Student: The target is the DUF4879 domain-containing protein from Paenibacillus macerans.

Target sequence: MVWSGISLMSALAFFLLPSSASAAPTPPLTGVSIVGITPDGNGYKGSNSNLSGTECVIAVYCQGTIWAPPNYPVISQGGELVPTTEDRPNEYVTDSGGYVIGTVHYRAFDLSDVTTGILSASAQDYNTPHRTFTDFISIIVS

Starting binder: NKLLEKIFELGFTEEEFAELKKLMPDIDEEKLKKRALKILEYVKKKGMKISPAQIASQIDFELNQ

Every structure here, and every gain, loss or tie, is a computational estimate rather than a measurement.

What does F61W do, in the binder's fourth helix?

Tutor: It ranks lower, so the starting design remains the current lead. Phe61 lies against the target's Asn71, Tyr72, Glu86 and Asn90. Tryptophan may be too bulky there, but the mutant's placement is too uncertain to say.

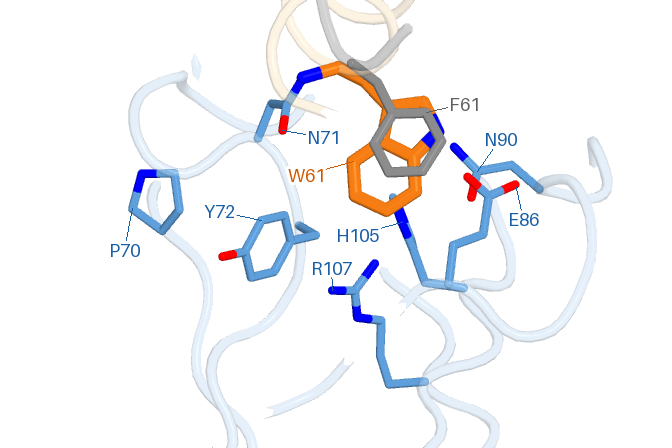
F61W near target Asn71, Tyr72, Glu86 and Asn90, with the old side chain gray, the new one orange and target residues blue. Only one of the repeated predictions is pictured each time, with dashes for its possible hydrogen bonds; some don't hold up in repeat predictions, and the text doesn't count them.

Student: What about K33Q, S57E and F61Y together?

Tutor: This mutant ranks higher and becomes the current lead. Tyr61 keeps the ring contacts and adds hydrogen bonds to the target's Glu86 and Arg107. Glu57 retains the bond to the target's Ile66 backbone but gives up bonding to Asn71. Position 33 makes no lasting contact. The new hydroxyl plausibly helps, though this mutant doesn't isolate it.

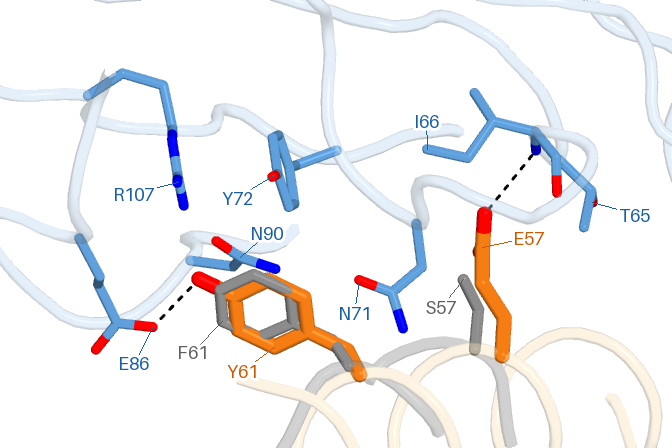
F61Y and S57E with target Ile66, Asn71, Glu86 and Arg107.

Student: And D60E, in the same helix?

Tutor: It ranks higher, and Glu60 is carried forward. Asp60 hydrogen-bonds to the target's Asn71, whereas the longer glutamate simply rests against it. That doesn't explain the gain, but suggests the bonding is dispensable.

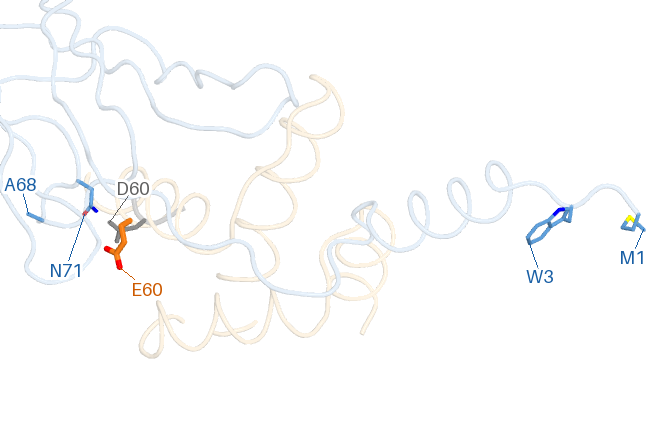
D60E with target Ala68 and Asn71.

Student: How do F8K, E41Q and E57P fare?

Tutor: They rank far lower. Binder positions 8 and 41 have no stable target contact before or after. Pro57 touches the target's Asn71 but loses Thr65 and Ile66, and binder Tyr61 loses Asn90 and Arg107. Proline may distort the helix, though the other mutations could disturb the fold too.

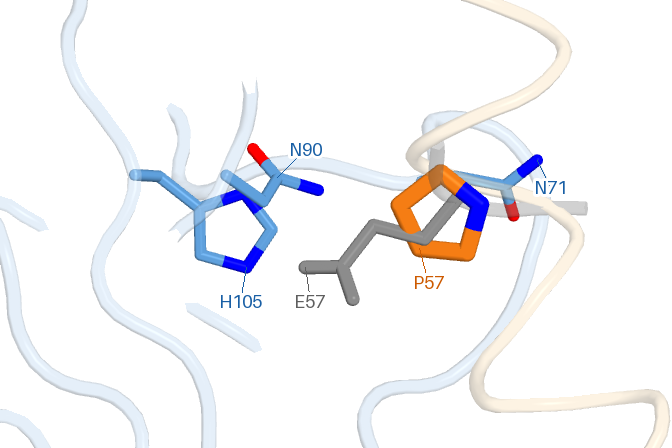
E57P with target Asn71, Asn90 and His105, the old binder overlaid on the new pose.

Student: What happens with V43T, E57S and E60A?

Tutor: The mutant ranks higher, and all three enter the current lead. Thr43, in the third helix, touches the target's Tyr92 as valine does. The restored Ser57 bonds to the target's Ile66 backbone and meets Tyr126, while Ala60 stays against Asn71. Binder Gln58 gains Asn90 and Tyr92, although Tyr61 loses its Arg107 bond. Smaller side chains may let the helix settle better, but the credit can't be divided.

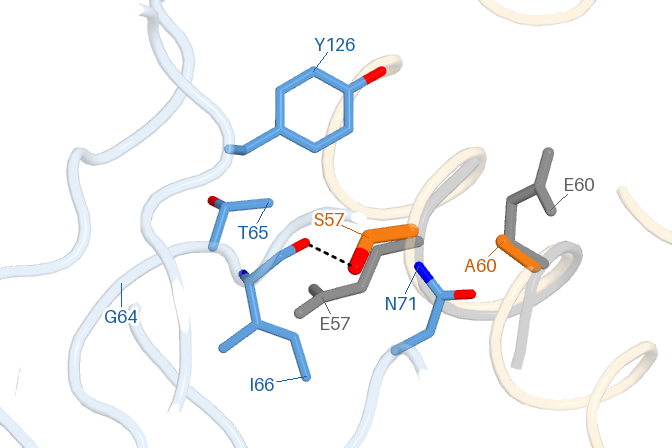
E57S and E60A with target Ile66, Asn71 and Tyr126.

Student: And I50F, in the loop before the fourth helix?

Tutor: That ranks far lower. Both side chains reach the target's Tyr92 and Val100, but with phenylalanine, binder Tyr42 and Thr43 lose Tyr92, and Gln58 loses its bond to Asn90. The larger ring probably crowds this hydrophobic cluster.

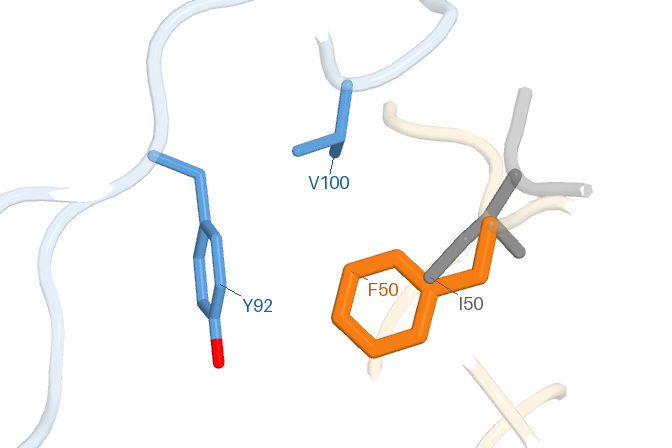
I50F with target Tyr92 and Val100.

Student: What does A60G do?

Tutor: It ranks higher, giving a new current lead. Alanine rests on the target's Asn71, while glycine only grazes Pro70 and Asn71. Binder Tyr61 gains a hydrogen bond to the target's Asn90 backbone, and Gln65 reaches Tyr72. Glycine usually costs helix stability, but here it may let its neighbors fit more closely.

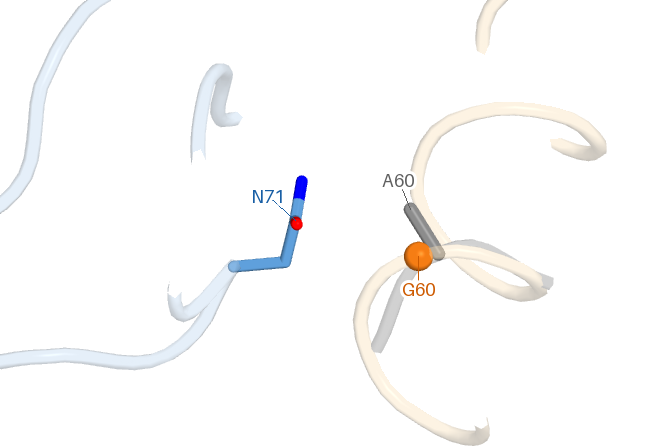
A60G beside target Asn71.

Student: How about I50L, G60K and N64K?

Tutor: Together they rank far lower. Leu50 keeps the target's Val100 but loses Tyr92, as do binder Tyr42 and Thr43. Lys60 only brushes the target's Ala68, and Lys64 gives up asparagine's contact with Pro70 and hydrogen bond to Asn71. Any of these could be responsible.

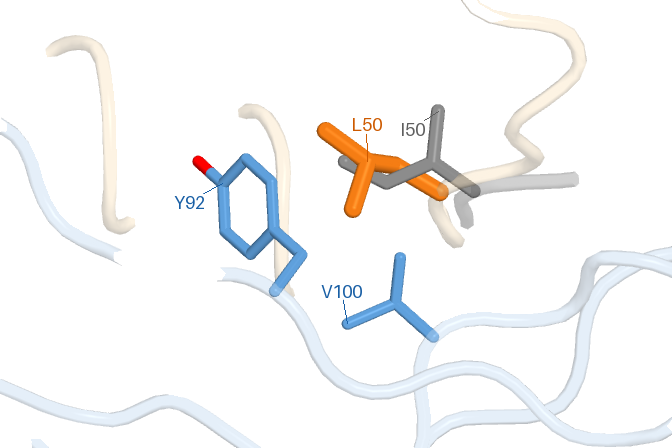
I50L with target Tyr92 and Val100.

Student: And L23M, S57A and Y61I?

Tutor: This combination also ranks far lower. Met23, in the second helix, preserves leucine's contact with the target's Tyr126. Ala57 lacks the hydroxyl for bonding to the target's Ile66 backbone, and Ile61 keeps only Asn71 among tyrosine's partners. Those losses are the likely causes.

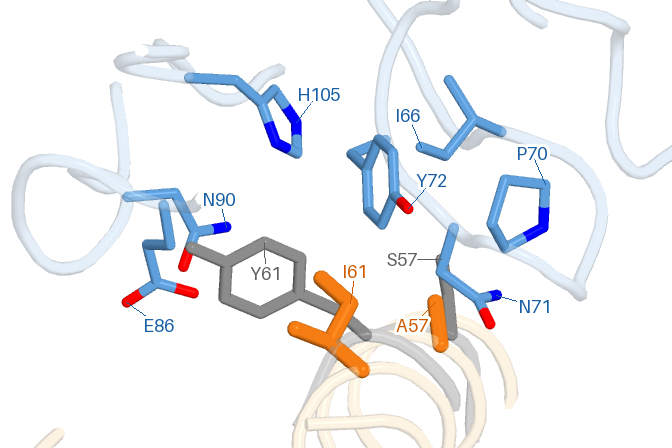
Y61I and S57A with target Ile66, Asn71, Tyr72, Glu86, Asn90 and His105.

Student: What comes of M48V, A53G and Q65F?

Tutor: The mutant ranks far lower, and the binder shifts on the target. Val48 keeps methionine's contacts with the target's Tyr92 and Thr94, adding Val100. Gly53 nearly loses the target's Thr26 and Tyr126, which alanine's methyl reaches. At the binder's end, Phe65 forfeits glutamine's contacts with Tyr72 and Glu86 and its bond to Arg107. No single mutation can be blamed.

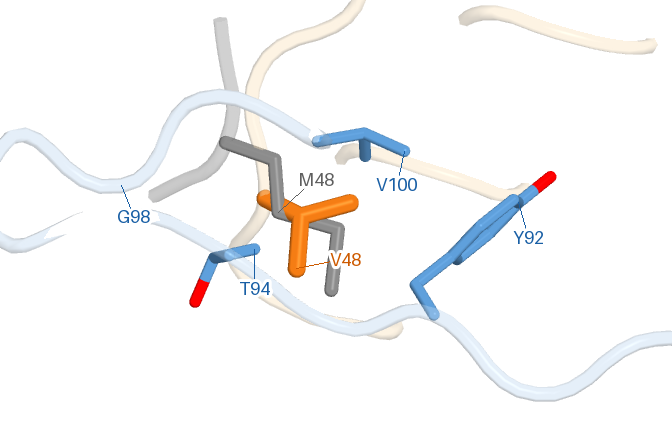
M48V with target Tyr92, Thr94 and Val100.

Student: What about A56L, in the fourth helix?

Tutor: It ranks far lower. Alanine skims the target's Tyr126, leucine finds no stable partner, and binder Tyr61 loses its bond to the Asn90 backbone. The added bulk may unsettle the helix, though the contacts hardly explain so large a drop.

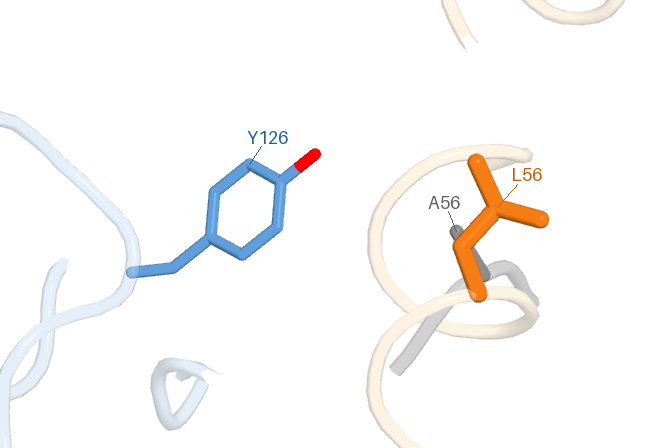
A56L beside target Tyr126.

Student: And L23A, M48E and Q58N?

Tutor: These rank far lower. Ala23 scarcely reaches the target's Tyr126, and Glu48 puts a charge against Tyr92 and Thr94. The shorter Asn58 still bonds to the target's Asn90, but binder Tyr61 loses both Asn90 and its Glu86 bond. Each mutation could contribute.

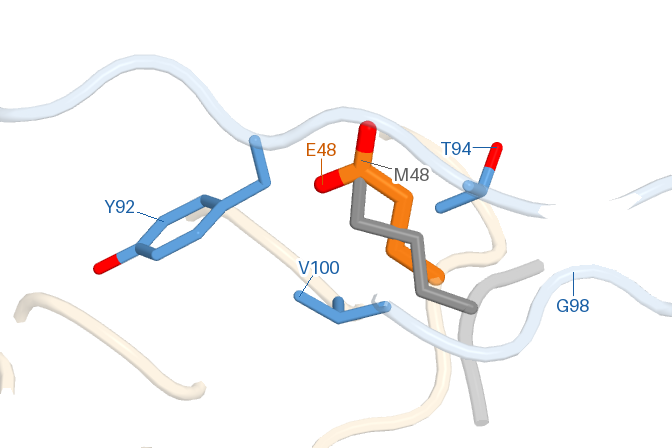
M48E with target Tyr92 and Thr94.

Student: What does Y61F do alone?

Tutor: Removing the hydroxyl ranks far lower. Phenylalanine still lies against the target's Asn71, Tyr72, Glu86 and Asn90, but the hydrogen bonds to Glu86 and the Asn90 backbone vanish, along with the His105 contact. Binder Gln58 and Gln65 lose contacts too. The hydroxyl appears to anchor the ring in this polar site.

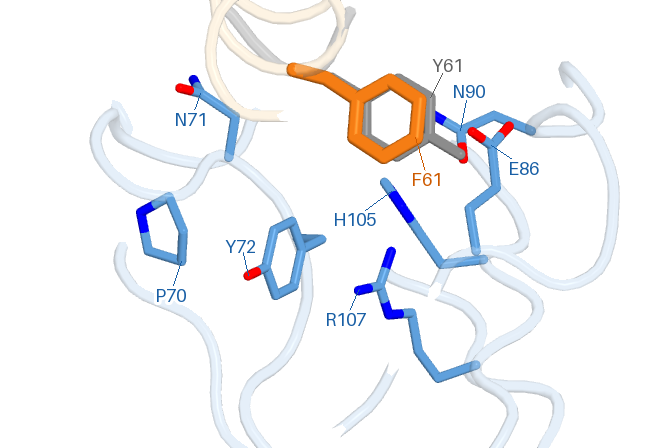
Y61F with target Asn71, Tyr72, Glu86, Asn90 and His105.

Student: How do L23F, K49Q and Q65E compare with the current lead?

Tutor: They rank lower. Phe23 still meets the target's Tyr126. Gln49, in the loop, keeps the backbone pairing with the target's Gly98 and Val100 but loses lysine's bond to the Gly97 backbone. Glu65 forms a salt bridge with the target's Arg107 yet sits near the negative Glu86, so repulsion may offset it. These effects can't be separated.

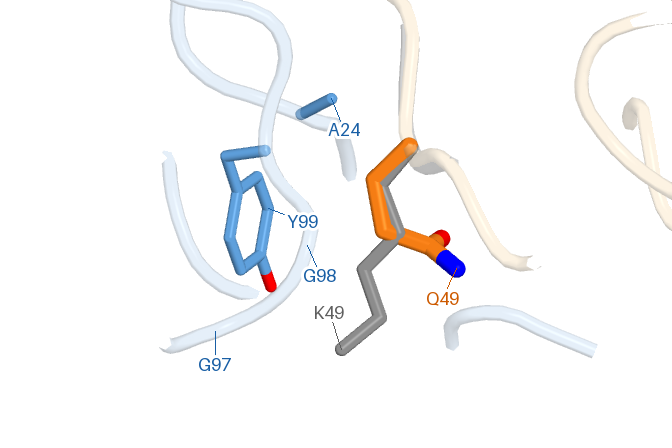
K49Q with target Gly97, Gly98 and Tyr99.

Student: What about Q58L?

Tutor: It ranks far lower. Leucine maintains contact with the target's Tyr92 but can't replace glutamine's hydrogen bond to Asn90, and binder Tyr61 also loses its bond to that residue's backbone. The site seems to need a polar tip.

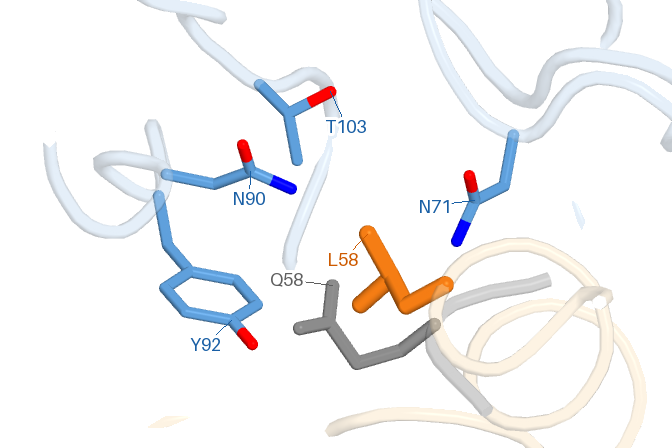
Q58L with target Asn71, Asn90 and Tyr92.

Student: And Q58E?

Tutor: Glutamate ranks lower, though the drop is smaller. It bonds to the target's Asn90 and additionally Tyr92, but binder Tyr61 loses its Asn90 backbone bond, and Gln65 loses Tyr72 and Glu86. Sheltering a charge at the interface may cost more than the added bonding returns.

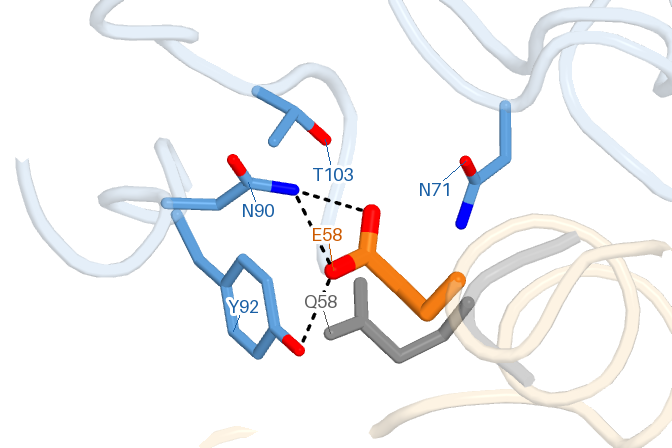
Q58E with target Asn71, Asn90 and Tyr92.

Student: What does S51L do in the loop?

Tutor: It ranks about level, so the current lead keeps serine. Ser51 touches the target's Ala24 and bonds to Thr26, while leucine only brushes Thr26 and Pro27. Serine's contacts apparently matter little.

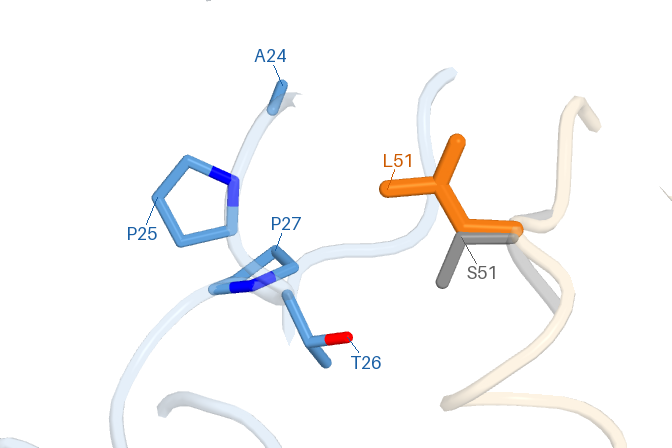
S51L with target Ala24, Thr26 and Pro27.

Student: Which design comes out best overall?

Tutor: The A60G mutant, which ranks far higher than the start and has a confidently predicted interface. It carries K33Q, V43T, D60G and F61Y relative to the starting binder.

Final sequence: NKLLEKIFELGFTEEEFAELKKLMPDIDEEKLQKRALKILEYTKKKGMKISPAQIASQIGYELNQ

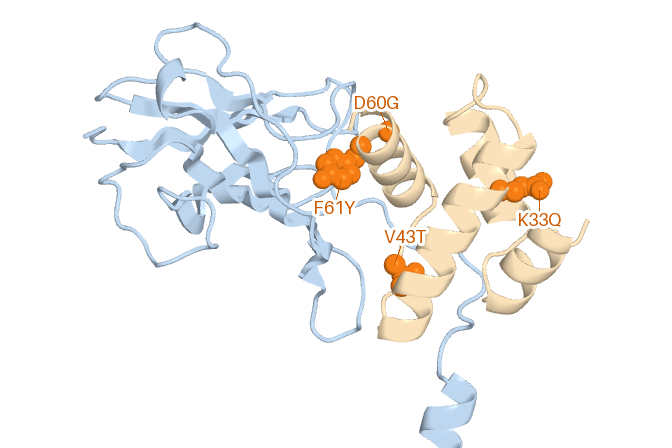
The final complex, with the target pale blue, the binder pale orange and side chains that differ from the start as orange spheres.

Student: So what does this target want from a binder?

Tutor: The predictions favor tyrosine at binder position 61, bonding to the target's Glu86 and Asn90 backbone, and neutral, polar glutamine at 58 beside Asn90 and Tyr92. They favor isoleucine at 50 against the target's Tyr92 and Val100, with binder Tyr42, Thr43 and Met48 also gathered around Tyr92. Small residues suit the fourth helix at positions 56 and 60, where alanine and glycine do best respectively.

Other contacts look worth keeping, though they change only in combinations: binder Lys49 along the target's Gly97 to Val100 backbone, Ser57 bonding to Ile66, Leu23 and Ala53 against Tyr126, and polar Asn64 and Gln65 reaching Asn71 and Arg107. Binder Gln54 bonds to the Val100 backbone but is never varied, and position 51 tolerates leucine.

The predictions argue against extra bulk at binder positions 50 and 56, a hydrophobic or acidic residue at 58, losing the hydroxyl at 61, and probably proline at 57.